# Mutating a minibinder against TsaE

The target was the tRNA threonylcarbamoyladenosine biosynthesis protein TsaE from Alicyclobacillus.

Target sequence: MEAREWRVDDELAMKRLGERLGALLAPGDAVLLEGPMGAGKTTFAAGVGAGAGVAQPMTSPTYVLRQEHRGRFRVAHYDLYRLYADPERPETLDLESVWALGLDDDLAGGAILLIEWPGPLAEEMEAYLRIILRPEGRARTVRAEAFGMRPESILKEWTAS

Starting minibinder: PEFTPEDRRLFNRLLADAMRRRYGAGEEGDAAARAHVERLNEGLSDRLKLRVLPKLIAAARAQ

All structures and binding effects here were computed, and only experiments could confirm them.

## 1. A to R at position 18

Changing A to R at position 18, in the binder's first helix, made the modelled interface deteriorate sharply. A18 had no stable contact with the target, and the mutant could not be placed reliably, so lost contacts did not explain the result. A long, charged side chain may have been hard to accommodate here in this design. The starting sequence remained the baseline.

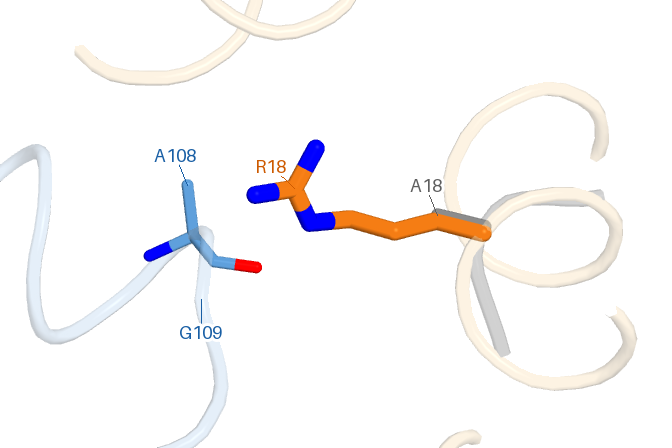
A to R at position 18, overlaid on the baseline pose near target A108 and G109, with the old side chain gray, the new one orange and target residues blue. The close-ups each come from a single predicted structure, whose polar contacts are dashed; only those that persist from model to model count as bonds in the text.

## 2. L to Y at position 40 and R to H at position 47

With L to Y at position 40 and R to H at position 47, the modelled interface deteriorated severely. In the baseline, L40 on helix 2 grazed target G28 and L107, while R47 on helix 3 formed a salt bridge with target E124. The mutant had no dependable binding arrangement. Histidine, shorter and mostly neutral, would probably lose the salt bridge, and tyrosine might crowd position 40, but the effects could not be separated.

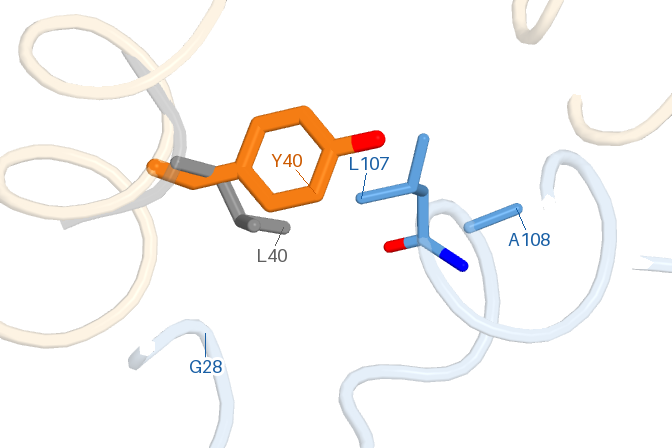
L to Y at position 40, overlaid on the baseline pose with target G28, L107 and A108.

## 3. E to Q at position 42 and L to I at position 44

Pairing E to Q at position 42 with L to I at position 44 caused a large deterioration in the modelled interface. E42, on helix 2, had rested against target A127, G148 and M149 and hydrogen-bonded to the backbone of M149 and R150. L44, in the following loop, had leaned on target L107. Although conservative on paper, one mutation removed a charge and the other moved a branch closer to the backbone. Either could explain why no clear binding mode emerged.

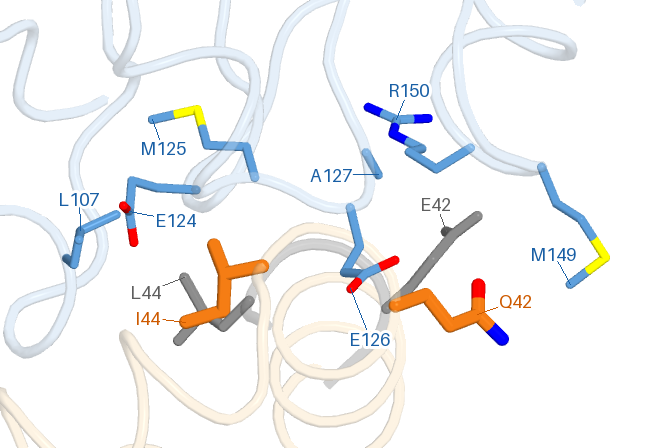
E to Q at position 42 and L to I at position 44, superposed on the baseline near target L107, A127, M149 and R150.

## 4. E to N at position 42

The modelled interface deteriorated with E to N at position 42 alone. N42 only brushed target E126 and A127, giving up glutamate's hydrogen bonds to the M149 and R150 backbone. Binder G43 gained a backbone hydrogen bond with target A127, but that did not compensate. Asparagine is shorter and uncharged, so this site probably needed glutamate's reach, its charge or both.

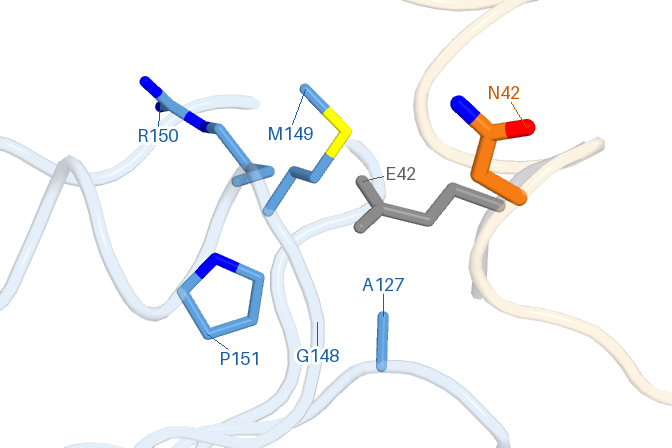
E to N at position 42, beside target A127, G148, M149 and R150.

## 5. K to E at position 55

A charge reversal on helix 3, K to E at position 55, made the modelled interface deteriorate greatly. K55 had lain against target D104, D105 and A108, forming salt bridges with both aspartates. No trustworthy complex was obtained for the mutant, but a carboxylate facing that acidic patch would be expected to turn attraction into repulsion.

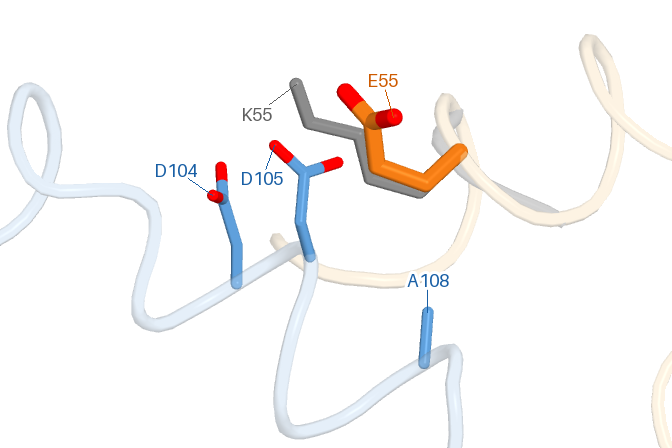
K to E at position 55, overlaid on the baseline pose with target D104, D105 and A108.

## 6. L to N at position 40 and R to Q at position 51

This mutant combined L to N at position 40 with R to Q at position 51, and its modelled interface deteriorated sharply. R51, on helix 3, had rested on target W99, and L40 had made light contact with target G28 and L107. The mutant's placement was uncertain. Glutamine lacks the flat cationic group that suits a tryptophan ring, and asparagine is much more polar than leucine, so either mutation could have contributed.

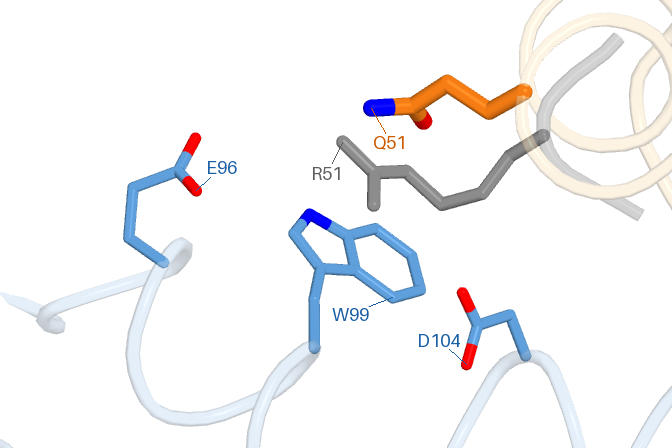
R to Q at position 51, superposed on the baseline near target E96, W99 and D104.

## 7. Y to F at position 23 and K to I at position 55

A severe deterioration of the modelled interface followed Y to F at position 23 plus K to I at position 55. Y23, on helix 1, had only skimmed target P27, whereas K55 had paired with target D104 and D105. Isoleucine cannot form salt bridges, making it the likelier cause, although the mutant gave no reliable structure and a role for the tyrosine hydroxyl could not be excluded.

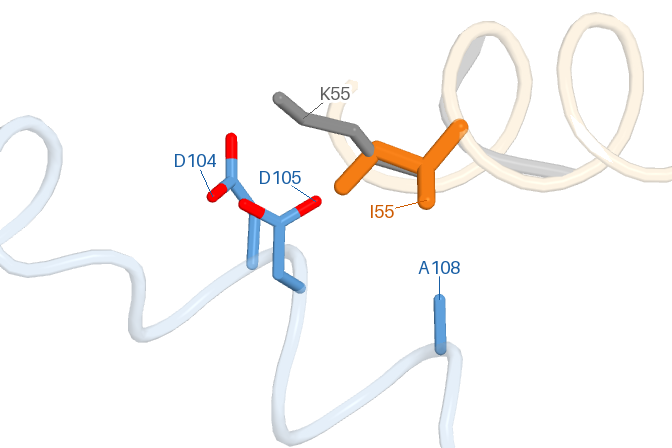
K to I at position 55, laid over the baseline pose beside target D104, D105 and A108.

## 8. L to I at position 40 and L to R at position 44

The modelled interface deteriorated heavily with L to I at position 40 and L to R at position 44. Both leucines had touched target L107, L44 more substantially, and the mutant found no convincing position on the target. Placing a charge against that hydrophobic side chain was plausibly costly, though the altered shape at position 40 may also have mattered.

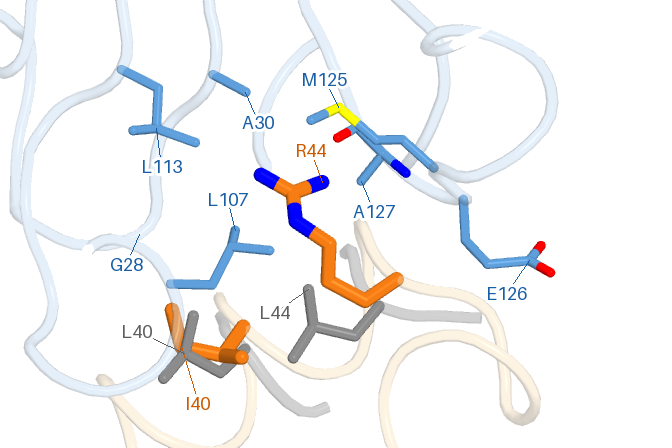
L to R at position 44 and L to I at position 40, overlaid on the baseline near target G28, L107 and M125.

## 9. L to K at position 48

On its own, L to K at position 48 made the modelled interface deteriorate drastically. L48, on helix 3, had nestled among target W99, L107, E124 and M125. The mutant's contacts could not be established, but this patch was mostly hydrophobic, and E124 apparently could not offset the cost of bringing a charged amine into it.

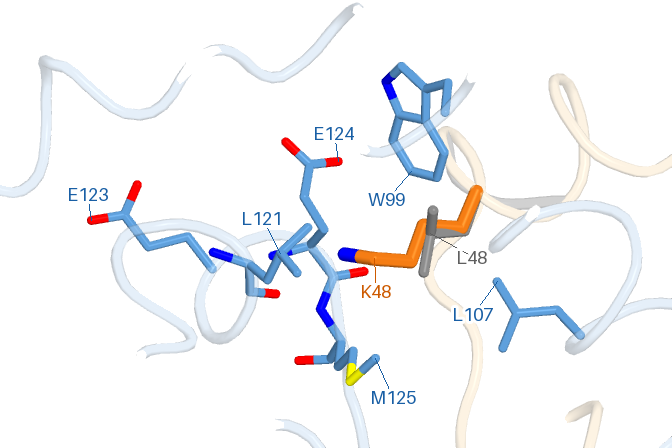
L to K at position 48, superposed on the baseline among target W99, L107, E124 and M125.

## 10. G to E at position 43 and L to I at position 56

Introducing G to E at position 43 with L to I at position 56 led to a large deterioration in the modelled interface. G43, at the end of helix 2, had shared a backbone hydrogen bond with target E126, and L56 on helix 3 had grazed target A108. The mutant could not be positioned with confidence. Glycine allows close approaches and unusual turns that glutamate may have prevented, but its effect was not isolated.

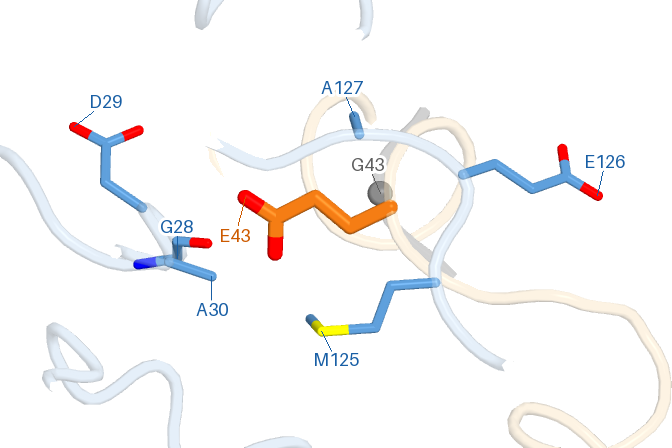
G to E at position 43, with target D29, M125, E126 and A127.

## 11. K to N at position 55

After K to N at position 55, the modelled interface deteriorated steeply. No credible complex emerged, and a short, neutral amide could not have kept lysine's salt bridges to target D104 and D105. Since removing the charge was damaging even without reversing it, this position seemed to need a long, positive side chain. The baseline was still the starting design.

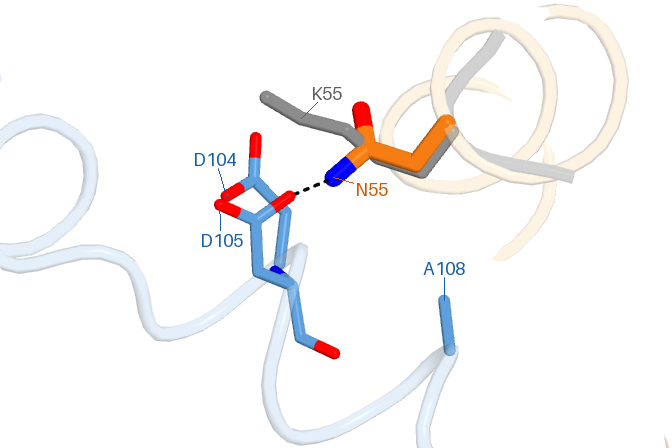
K to N at position 55, with target D104, D105 and A108.

## 12. A to I at position 32

The modelled interface improved greatly with A to I at position 32, on helix 2. Alanine had made no lasting contact, while isoleucine just reached target F73. Elsewhere, binder M19 settled against target P27. Binder R22 traded its hydrogen bond to the target G109 backbone for contact with R74, also approaching the like-charged R70, and binder L48 lost contact with target L107.

The light touch on F73 hardly explained so large a gain. The bigger hydrophobic side chain may have adjusted how the first two helices sat on the target. This mutant became the baseline.

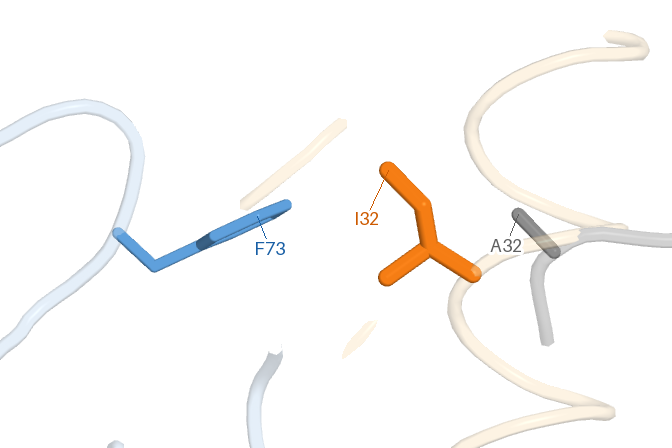
A to I at position 32, beside target F73.

## 13. M to E at position 19

Mutating M to E at position 19, on helix 1, made the modelled interface deteriorate. Methionine had fitted against target P27 and G110, whereas glutamate only skimmed G109 and G110. Binder R22 left target R74 and recovered its hydrogen bond to the G109 backbone. A proline and glycine surface offers no charged partner, which probably favored the flexible, nonpolar methionine. M19 was kept.

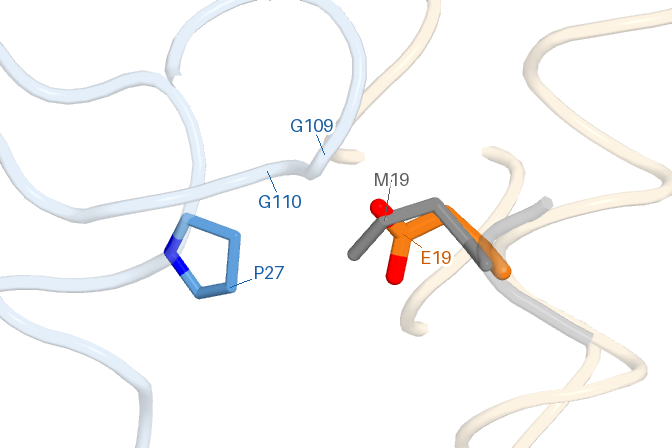
M to E at position 19, with target P27, G109 and G110.

## 14. H to Y at position 36 and S to T at position 45

Together, H to Y at position 36 and S to T at position 45 improved the modelled interface. On helix 2, Y36 retained histidine's contacts with target P27 and G110, added G28, and hydrogen-bonded to the backbone of L107 and G110. In the loop, S45 had rested on target E126, while T45 also lay against E124 and hydrogen-bonded to its backbone.

Binder Y23 also gained contact with target P27, binder G43 formed a backbone hydrogen bond with target A127, and binder L48 returned to target L107. The larger ring and the added methyl group could each have tightened the fit. Both mutations entered the baseline.

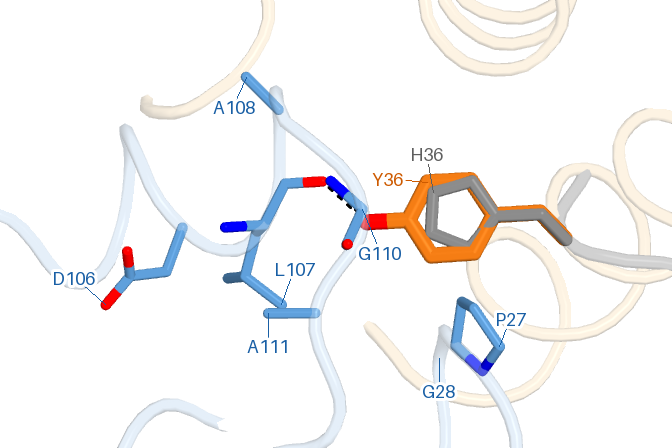
H to Y at position 36, with target P27, G28, L107 and G110.

## 15. A to R at position 18 and R to I at position 20

The modelled interface deteriorated when helix 1 received A to R at position 18 and R to I at position 20. A18 had lightly touched target A108 in this baseline, and R18 made fuller contact with A108 and G109. However, binder Y23 came away from target P27, and binder R39 from target G28. Position 20 had no persistent contact before or after. As in the first mutant, arginine's bulk may have disturbed the binder's seating, though I20 could have acted indirectly. Neither mutation was kept.

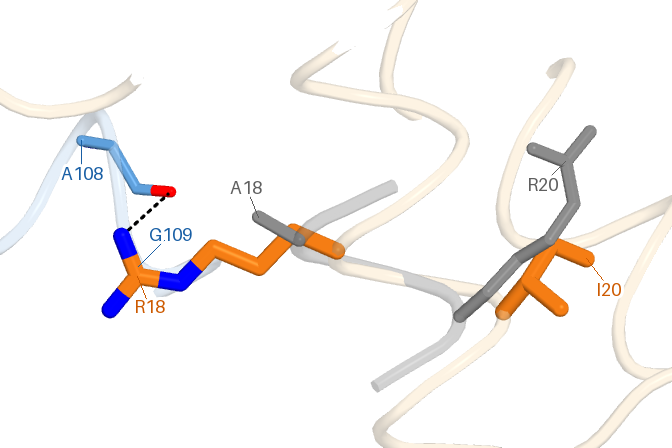
A to R at position 18 and R to I at position 20, with target A108 and G109.

## 16. Y to F at position 36 and R to N at position 39

With Y to F at position 36 and R to N at position 39, both on helix 2, the modelled interface improved. F36 lost tyrosine's hydrogen bonds but still covered target P27, G28 and G110. N39 preserved arginine's hydrogen bond to the target P27 backbone and its contact with G28, while exchanging contact with the like-charged R150 for a hydrogen bond to D29.

Some packing was lost, between binder M19 and target G110, binder Y23 and target P27, and binder L40 and target L107. Relief of charge repulsion may have outweighed those losses, but neither mutation was tested alone. Both were carried forward.

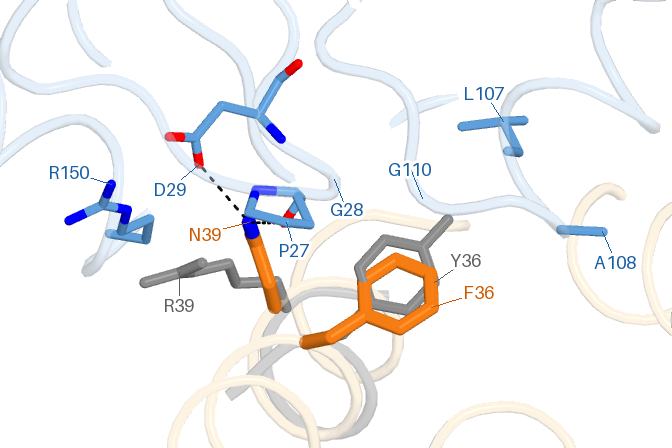
Y to F at position 36 and R to N at position 39, with target P27, G28, D29, G110 and R150.

## What the predictions favored

The best design was mutant 16, which differed from the start by I32, F36, N39 and T45. Its modelled interface was greatly improved and was predicted with confidence.

Final sequence: PEFTPEDRRLFNRLLADAMRRRYGAGEEGDAIARAFVENLNEGLTDRLKLRVLPKLIAAARAQ

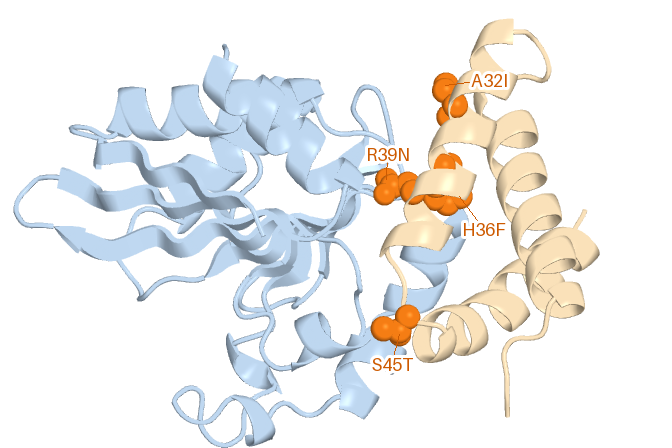
The whole final complex, with the target pale blue, the binder pale orange and side chains that differ from the start as orange spheres.

Along binder helix 3, the predictions favored a long cation at position 55 facing target D104 and D105, and a hydrophobic residue at 48 against target W99 and L107. Binder L44 and V52 extended that nonpolar contact, while R47 paired with target E124 and R51 met target W99 and D104, though none of these was tested alone.

Around the binder's second loop, they favored glutamate at 42 reaching the target M149 and R150 backbone. The best design also used G43 and T45 for backbone hydrogen bonds along target E124 to A127. Near target P27 and F73, the preferred binder residues were nonpolar at 19 and 32 and, on evidence from paired mutations, aromatic at 36 and neutral but polar at 39.

The predictions argued against charge at binder positions 19 and 48, a shorter neutral residue at 42, and loss of the positive charge at 55. Arginine at 18 was also disfavored, as were, less certainly, replacements for L40, G43 and L44.